Target, the GGDEF domain of the uncharacterized Synechocystis sp. protein sll1895: SVLGLVLLGFRELQSLNDLLGHSVADEVLKIITERLSAHVRLEDLLCRWRGDTFILLIQSCRNLDEIEVFVRRLLAVLKRPFFIANNPLYLQGYAGIACYPNHGDNVEILLNRVGIALNEVKDIGSRQYCFYEE

Starting antibody Fv: VH: QVQLVQSGAEVKKPGASVKVSCKAFGYTNTKSPTHWVRQAPGQGLEWVGWISASGIETNYAQKFQGRVTMTRDTSISTAYMELSRLRSDDTAVYYCARLLNHEPGLGIWGQGTMVTVSS VL: DIQMTQSPSSVSASVGDRVTIACRASESVDDDLNWYQQRPGKAPQLLIYAASNLQSGVPSRFSGSGSGTDFTLTINSLQPEDFATYYCQQDYADLWTFGGGTKLEIK

The predicted pose of the binder on its target:
């Protein structure tokens, strides 16, 4: 079977923290978590990762194509604005993906490679997501 | 076994307010937002707005901005919609709805609450 | 607001017929288009989400297609319980909107 490891980041979140303060940034992280949780299946796992990123383990998909569809849908959900005190806030989500067994056969390798994938997306500004590539 | 149960029908005069409740029963996606949709007699469906599961986020259709307030009481799994300064064209069935699963779309609906506004 | 236009507004058909209902968005909504069925006196029920995905428990005679601005709901081999009103709805934008509905009546 296939497992998808996904790291999610948001391009504007550090700027938001600097501009509006930690209290507002913490509230934004709470509503991001809530929205993601509403769209993550029971058998999949979501948790806050280092800093302002999230890690997702997709166990509900049969192959890499289904994982890609799931990630695209999740990113689409994040395109809709978040609302703080009735003001819309738009965030650009981006994701790196590494899959067992395709991109590694243990957690240490997969965590390293999903991080590489996330950095690739972050560096190439025009992409929303990518799979790890050798 | 998942269901949304709404408060009973209301008859109101123009200028009054109404508060409709929507209580969730059974196991459901507890992070799903609650949406409100109304339907005037013989008319189509009209989205009123939504409130997030925590109550932190709300967004209302422009038509209702300033007149609608949505709230939640998570301790009793209940969402509320209050509509103020009622007028006769607010007469409608008001539905609450949520995601049934984690996929898009409003998969579970309450039975509806008829609100009649007449002088 | 993204406006959703359904056509036709009503249609008469017989059991066993194939019926097609169109929904047009005033601007692209990608695949973020849902279809609902509402029987008289009842709350709406979700049929199709994300343009083409059948909700659990919905009969396979229902199908959805399209993307962007033009969407279609198709009912193959119409059954007596399918006589209802059908609504499309976009959840692409921050403000959600429904189409005006298509009433399907028995001929």
């Amino acid at each position: 079977s296939v497992l998808g490891l996904v790291l999610l980041g948001f391009r504007e979140l550090q700027s938001l923290n600097d501009l509006l303060g930690h209290s507002v940034a913490d509230e934004v992280l709470k509503i991001i978590t809530e929205r993601l949780s509403a769209h993550v299946r029971l058998e999949d796992l979501l948790c806050r990762w280092r800093g302002d990123t999230f890690i997702l383990l997709i166990q509900s998909c049969r192959n890499l194509d289904e994982i890609e569809v799931f990630v695209r849908r999740l990113l689409a959900v994040l395109k809709r604005p978040f609302f703080i005190a009735n003001n819309p806030l738009y965030l650009q989500g981006y994701a790196g993906i590494a899959c067992y067994p395709n991109h590694g056969d243990n957690v240490e390798i997969l965590l390293n490679r999903v991080g590489i994938a996330l950095n690739e997306v972050k560096d190439i500004g025009s992409r929303q997501y990518c799979f790890y590539e050798e | 076994q998942v269901q949304l149960v709404q408060s009973g029908a209301e008859v109101k005069k123009p200028g009054a307010s109404v508060k409709v409740s929507c209580k969730a029963f059974g196991y459901t996606n507890t992070k799903s937002p609650t949406h409100w949709v109304r339907q005037a007699p013989g008319q189509g469906l009209e989205w009123v707005g939504w409130i997030s599961a925590s109550g932190i986020e709300t967004n209302y259709a422009q038509k209702f901005q300033g007149r609608v307030t949505m709230t939640r009481d998570t301790s009793i799994s209940t969402a509320y919609m209050e509509l103020s300064r009622l007028r006769s064209d607010d007469t409608a069935v008001y539905y609450c709805a949520r995601l049934l699963n984690h996929e898009p779309g409003l998969g579970i609906w309450g039975q509806g609450t008829m609100v009649t506004v007449s002088s | 607001d993204i406006q959703m236009t359904q056509s036709p507004s009503s249609v008469s058909a017989s059991v066993g017929d194939r019926v097609t209902i169109a929904c047009r968005a005033s601007e692209s909504v990608d695949d973020d288009l849902n279809w609902y069925q509402q029987r008289p006196g009842k709350a709406p029920q979700l049929l199709i989400y994300a343009a083409s995905n059948l909700q659990s428990g919905v009969p396979s005679r229902f199908s959805g297609s399209g993307s962007g601005t033009d969407f279609t709901l198709t009912i193959n081999s119409l059954q007596p319980e399918d006589f209802a009103t059908y609504y499309c709805q976009q959840d692409y934008a921050d403000l959600w909107t429904f189409g005006g509905g298509t009433k399907l009546e028995i001929k």

The site spanned a target helix bearing I31, E34, R35 and S37 to H39, the loop from V40 to E43, and the neighboring stretch from V69 to F83. Numbering is sequential along each chain, and residues without a chain label belong to the target. All structures and outcomes came from computational prediction, not from experiment. Each variant was compared with the current lead, initially the starting design, and substitutions were carried forward only where stated.

## Step 1

For the heavy-chain E103K variant, binding was expected to be far weaker than the current lead's. The glutamate had formed a salt bridge with R41, which a lysine would plausibly repel. No reliable binding pose emerged.

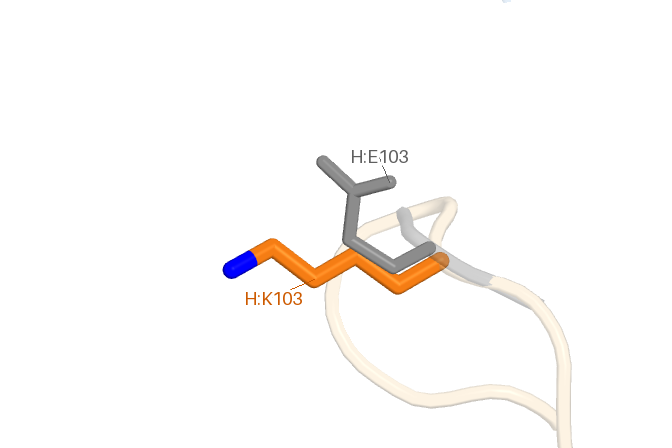
Heavy-chain E103K, overlaid with the old side chain gray and the new orange; target residues, elsewhere blue, were too distant to draw. Here and below, any dashes link polar atoms that lie close in one sampled model; the text goes by what most predictions agree on, which may be fewer bonds.

## Step 2

The complex bearing heavy-chain E57V, H102Q and P104Q was predicted to be far looser. The glutamate had paired with R35, the histidine had lain along A38 to R41, and the proline had rested against R73. The variant could not be placed with confidence, and no single substitution could be blamed.

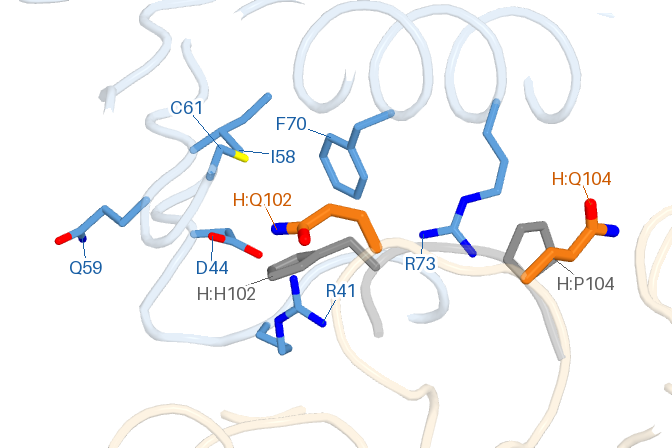
Overlay of heavy-chain H102Q and P104Q near R41, F70 and R73.

## Step 3

With heavy-chain K31R, P33Y and H102N, predicted affinity rose sharply, and this variant became the current lead. Where lysine had only packed, arginine hydrogen-bonded to the backbone of S37 and V40. Tyrosine reached A38 and H39, whereas proline had made no steady contact. Asparagine traded histidine's hydrogen bond with H39 for bonds to the backbone of S37, A38 and V40.

The pose shifted, with heavy-chain W50 moving from F83 to R80, heavy-chain E57 pairing with R80, and heavy-chain N101 bonding to the L42 backbone. Better recognition of the target backbone probably contributed to the joint gain.

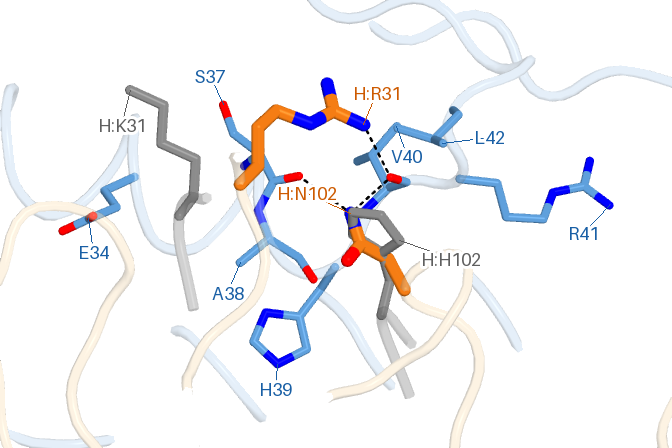
Heavy-chain H102N and K31R beside S37 to L42.

## Step 4

Heavy-chain S52V was predicted to be detrimental to binding. Valine still touched E34 but lacked the hydroxyl that had hydrogen-bonded to it, suggesting that this carboxylate needed a polar partner.

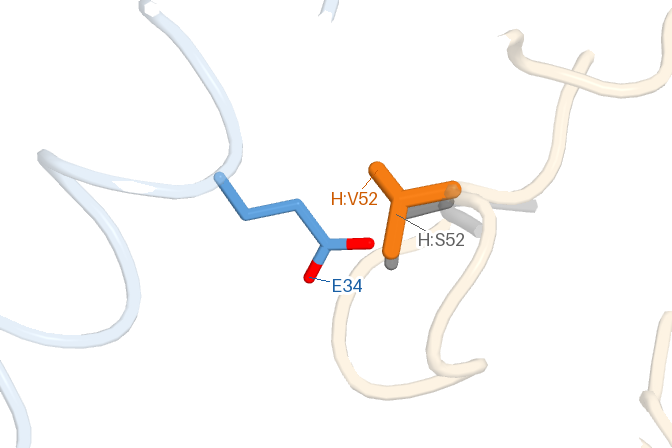
Heavy-chain S52V beside E34.

## Step 5

For heavy-chain R31F, S52K and P104Q together, much weaker binding was expected. The original residues had bonded to the S37 and V40 backbone, bonded to E34 and contacted R73, respectively. Altering all three left no dependable pose.

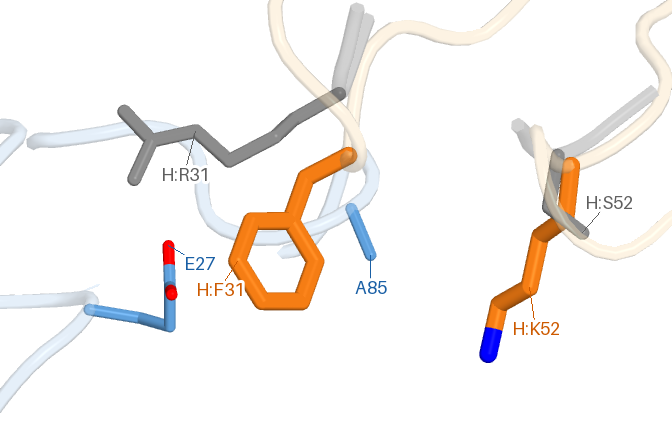
Overlay of heavy-chain R31F and S52K near E27 and A85.

## Step 6

The complex bearing the heavy-chain R31K reversion was modelled as looser. Lysine stayed against S37 but lost the hydrogen bonds to the S37 and V40 backbone. Because charge was unchanged, arginine's advantage probably lay in its guanidinium group, which can bridge several acceptors.

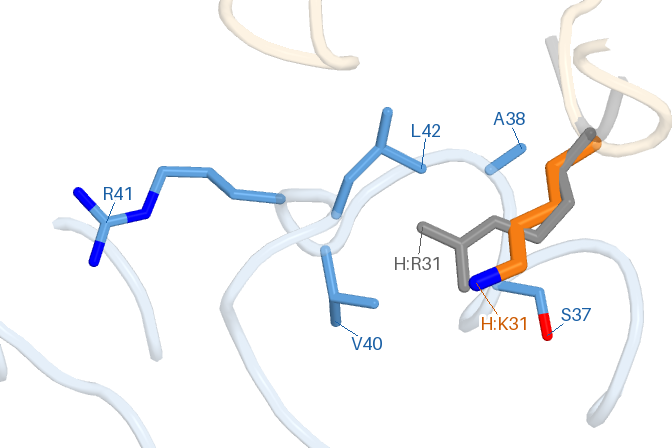
Heavy-chain R31K near S37, A38 and V40.

## Step 7

With heavy-chain N102K, computed affinity fell steeply, and the pose became uncertain. The compact amide had bonded to the backbone of S37, A38 and V40, an arrangement that a long, charged lysine presumably could not reproduce.

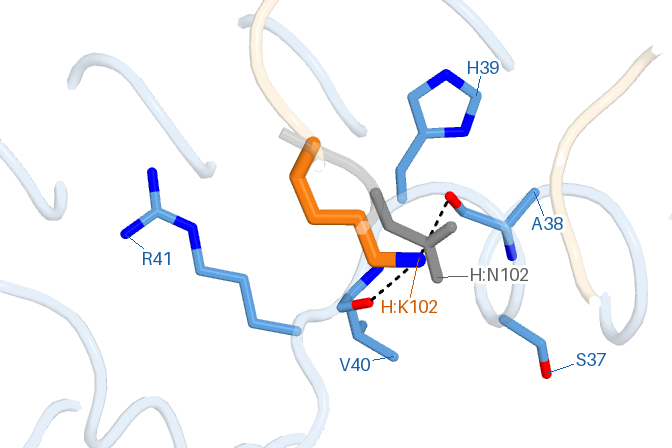
Heavy-chain N102K beside S37 to R41.

## Step 8

Heavy-chain N29V was predicted to impair binding. Asparagine had rested against L42, whereas valine made no lasting contact. Nearby, heavy-chain R31 lost its packing against S37 and heavy-chain Y33 lost H39, so the asparagine may have helped position their loop.

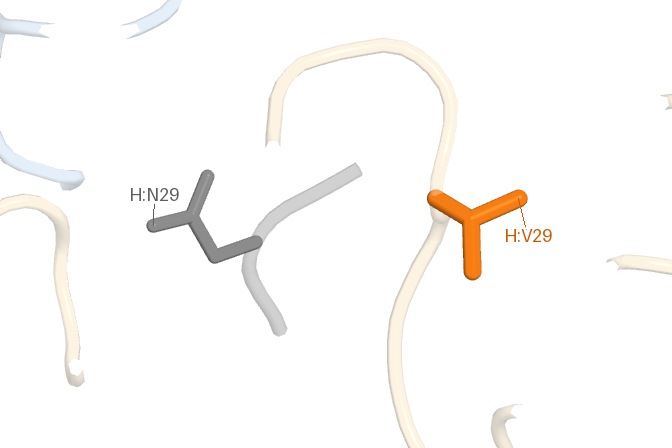
Overlay of heavy-chain N29V, with no target residue near enough to draw.

## Step 9

For heavy-chain T28I and E103L with light-chain D94G, binding was expected to be far weaker. Neither threonine nor isoleucine steadily engaged the target. Leucine kept contact with R41 and added F70, while glycine gave up most of aspartate's contact with R80. Heavy-chain E57 also lost its R80 salt bridge, so a poorer hold on that arginine may have contributed.

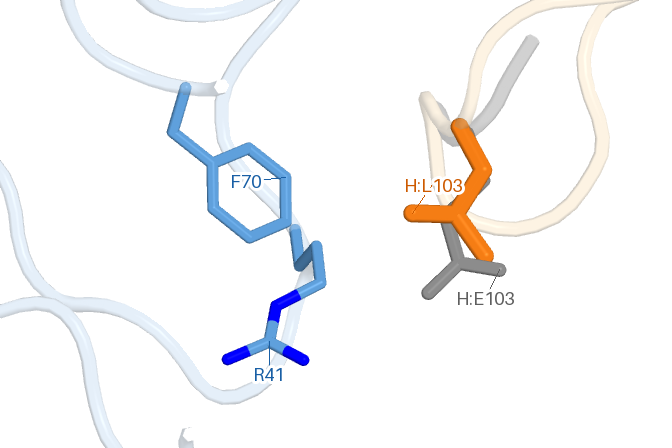
Heavy-chain E103L beside R41 and F70.

## Step 10

The complex bearing heavy-chain Y33L was predicted to be looser. Leucine retained A38 but not H39, and the heavy-chain A53 backbone lost its hydrogen bond to E34. The broader aromatic ring seemed to cover this end of the helix better.

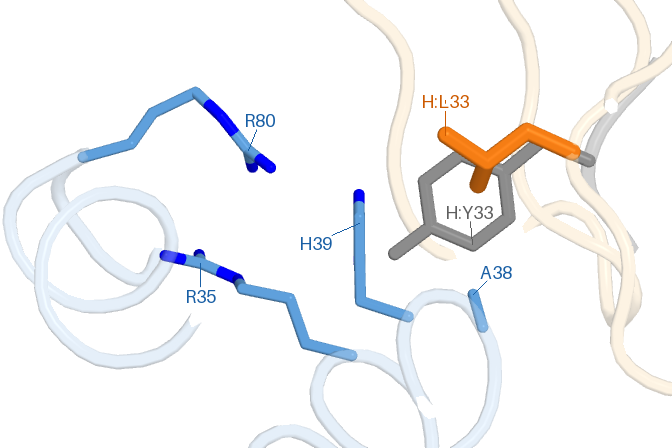
Heavy-chain Y33L near R35, A38, H39 and R80.

## Step 11

With heavy-chain N101A, predicted affinity dropped sharply. Asparagine had lain against R41 and L42 while hydrogen-bonding to E43 and the L42 backbone. No credible pose remained with alanine, suggesting that the amide anchored the binder to this loop.

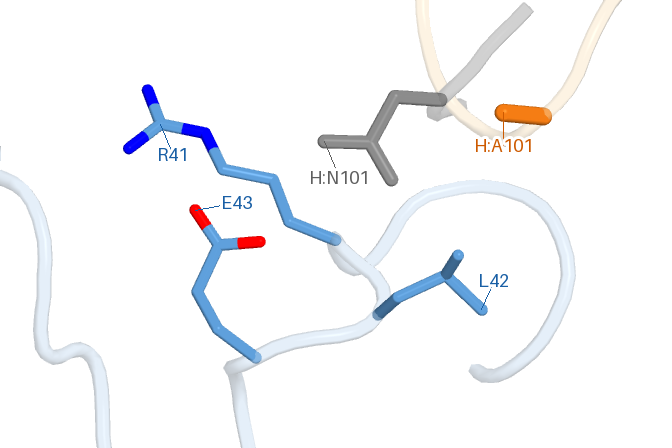
Heavy-chain N101A beside R41, L42 and E43.

## Step 12

Heavy-chain N101F, N102H and P104Q were together predicted to be highly detrimental. Both new rings settled against R41 in a shifted pose, without the asparagines' hydrogen bonds to the target backbone. Glutamine only grazed R73, where proline had packed.

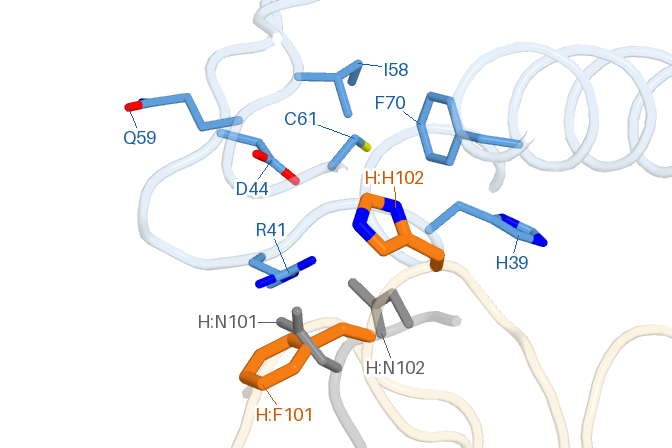
Overlay of heavy-chain N102H and N101F near H39, R41 and F70.

## Step 13

For heavy-chain Y33P and N102H with light-chain D32E, much weaker binding was expected. Proline surrendered most of tyrosine's packing, although histidine still bonded to the target backbone. The light-chain salt bridge moved from R73 to R80, the pose shifted, and heavy-chain S52 lost its bond to E34. The substitutions' effects could not be separated.

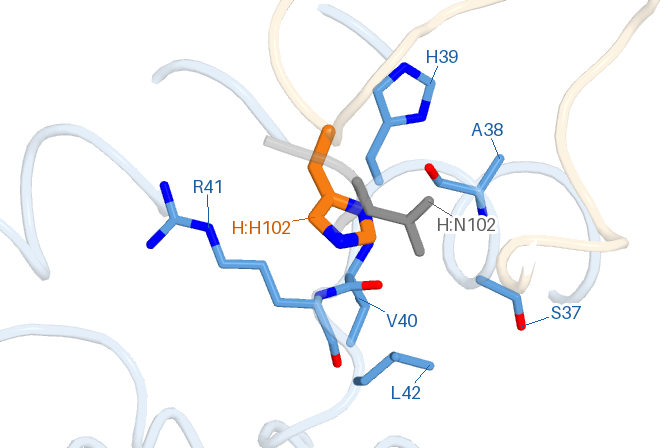
Heavy-chain N102H beside S37 to L42.

## Step 14

The complex bearing heavy-chain I56M and N101Y with light-chain D32Y was modelled as far looser. Methionine kept contact with I31 and added E34, and the light-chain tyrosine replaced a salt bridge to R73 with packing. The heavy-chain tyrosine merely brushed L42. Loss of asparagine's hydrogen bonds there was a plausible cause, consistent with step 11 but not isolated here.

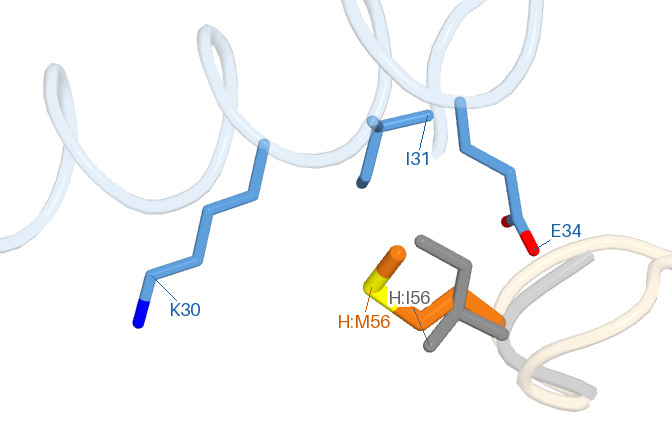
Heavy-chain I56M near K30, I31 and E34.

## Step 15

With light-chain D32F, predicted affinity rose, and the substitution joined the current lead. Aspartate's salt bridge with R73 gave way to packing against both R72 and R73. Arginines offer aliphatic stems and flat guanidinium faces, which here apparently suited a ring better than a countercharge.

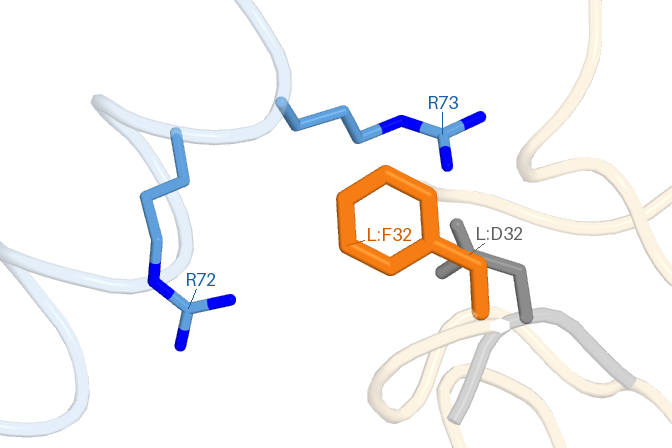
Light-chain D32F beside R72 and R73.

## Step 16

Heavy-chain E57Y, N102V and E103W were together predicted to harm binding severely. They removed the carboxylates paired with R35, R80 and R41, as well as the amide bonded to the S37 and V40 backbone. The resulting pose was too uncertain to interpret.

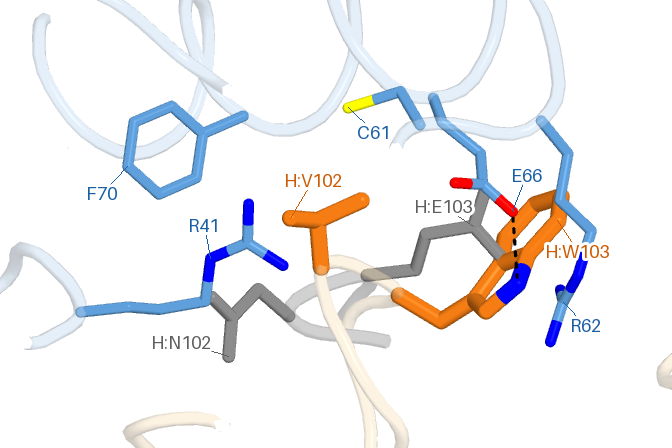
Overlay of heavy-chain N102V and E103W near R41, R62 and F70.

## Step 17

For heavy-chain S54N, binding was expected to be far weaker. Serine had bonded to E34 through both backbone and side chain, but asparagine kept only the side-chain bond. Heavy-chain E57 also lost contact with I31. The larger residue may have disturbed a close-fitting turn, although the contacts only partly explained so large a drop.

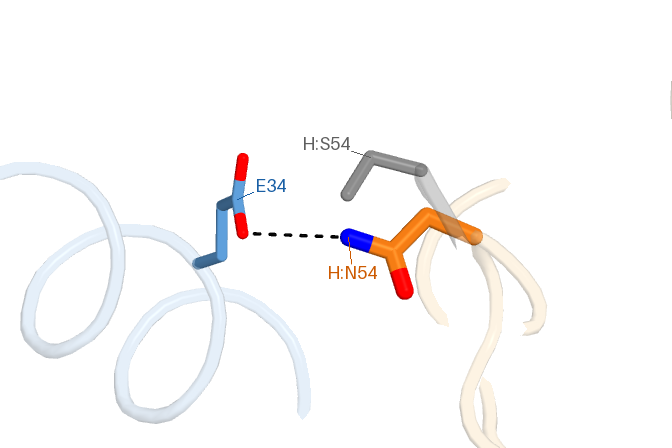
Heavy-chain S54N beside E34.

## Step 18

The complex bearing light-chain D31L was predicted to be slightly tighter, and the substitution was carried forward. Aspartate had scarcely reached V69, whereas leucine packed against it, presumably a better match for that nonpolar side chain.

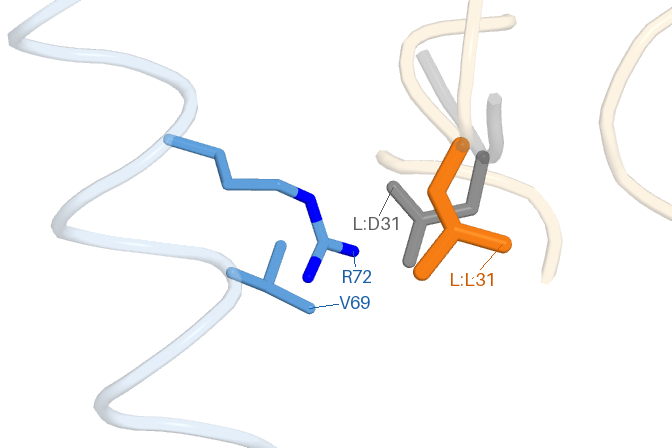
Light-chain D31L near V69 and R72.

## Step 19

With light-chain D94W, computed affinity stayed about where it was, and the current lead was retained. Tryptophan extended the contact from R80 to P81 and F83, but heavy-chain W50 and heavy-chain E57 lost their interactions with R80. The gains and losses may have cancelled.

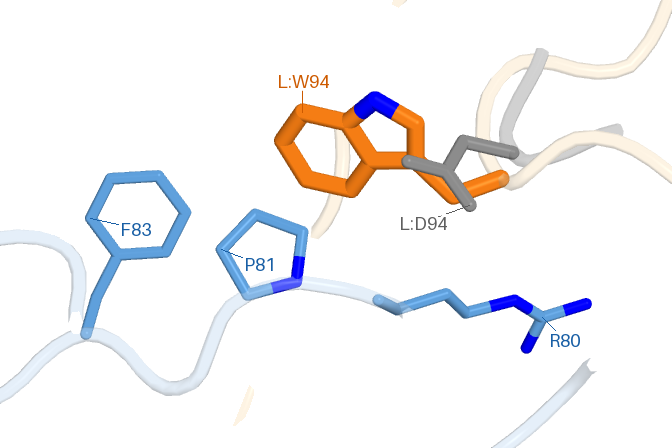
Light-chain D94W beside R80, P81 and F83.

## The final design

The best design combined heavy-chain K31R, P33Y and H102N with light-chain D31L and D32F. It was predicted to bind far more strongly than the starting design, through a confidently modelled interface.

Final sequence: VH: QVQLVQSGAEVKKPGASVKVSCKAFGYTNTRSYTHWVRQAPGQGLEWVGWISASGIETNYAQKFQGRVTMTRDTSISTAYMELSRLRSDDTAVYYCARLLNNEPGLGIWGQGTMVTVSS VL: DIQMTQSPSSVSASVGDRVTIACRASESVDLFLNWYQQRPGKAPQLLIYAASNLQSGVPSRFSGSGSGTDFTLTINSLQPEDFATYYCQQDYADLWTFGGGTKLEIK

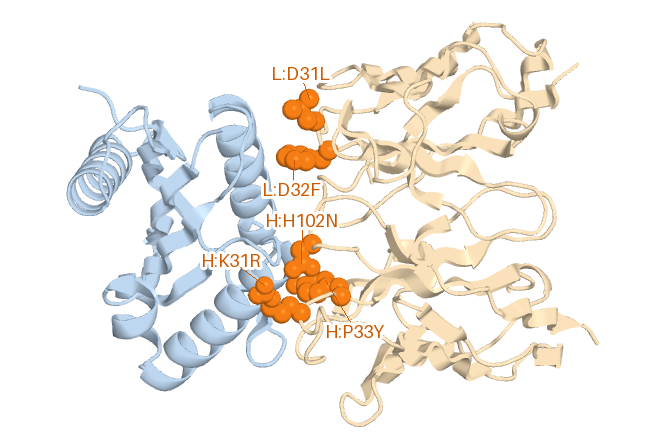
The final complex, with the target pale blue, the binder pale orange and the side chains that differ from the start as orange spheres.

## What the predictions favored

At the center of the site, the predictions favored hydrogen bonds to the target backbone between S37 and L42. These came from arginine at heavy-chain 31 and asparagines at heavy-chain 101 and 102, supported by packing from tyrosine at heavy-chain 33 and asparagine at heavy-chain 29. E34 was best served by small hydroxyl side chains, the serines at heavy-chain 52 and 54. Glutamates remained at heavy-chain 57, facing R35 and R80, and at heavy-chain 103, beside R41, although the former was never varied alone.

On the neighboring helix, the predictions preferred nonpolar packing to aspartate: phenylalanine at light-chain 32 against R72 and R73 and, more modestly, leucine at light-chain 31 against V69. Extra bulk at light-chain 94 brought no net benefit. The predictions argued against lysine at heavy-chain 31, 102 or 103, against enlarging the serines beside E34, and against removing the amides that held the target backbone.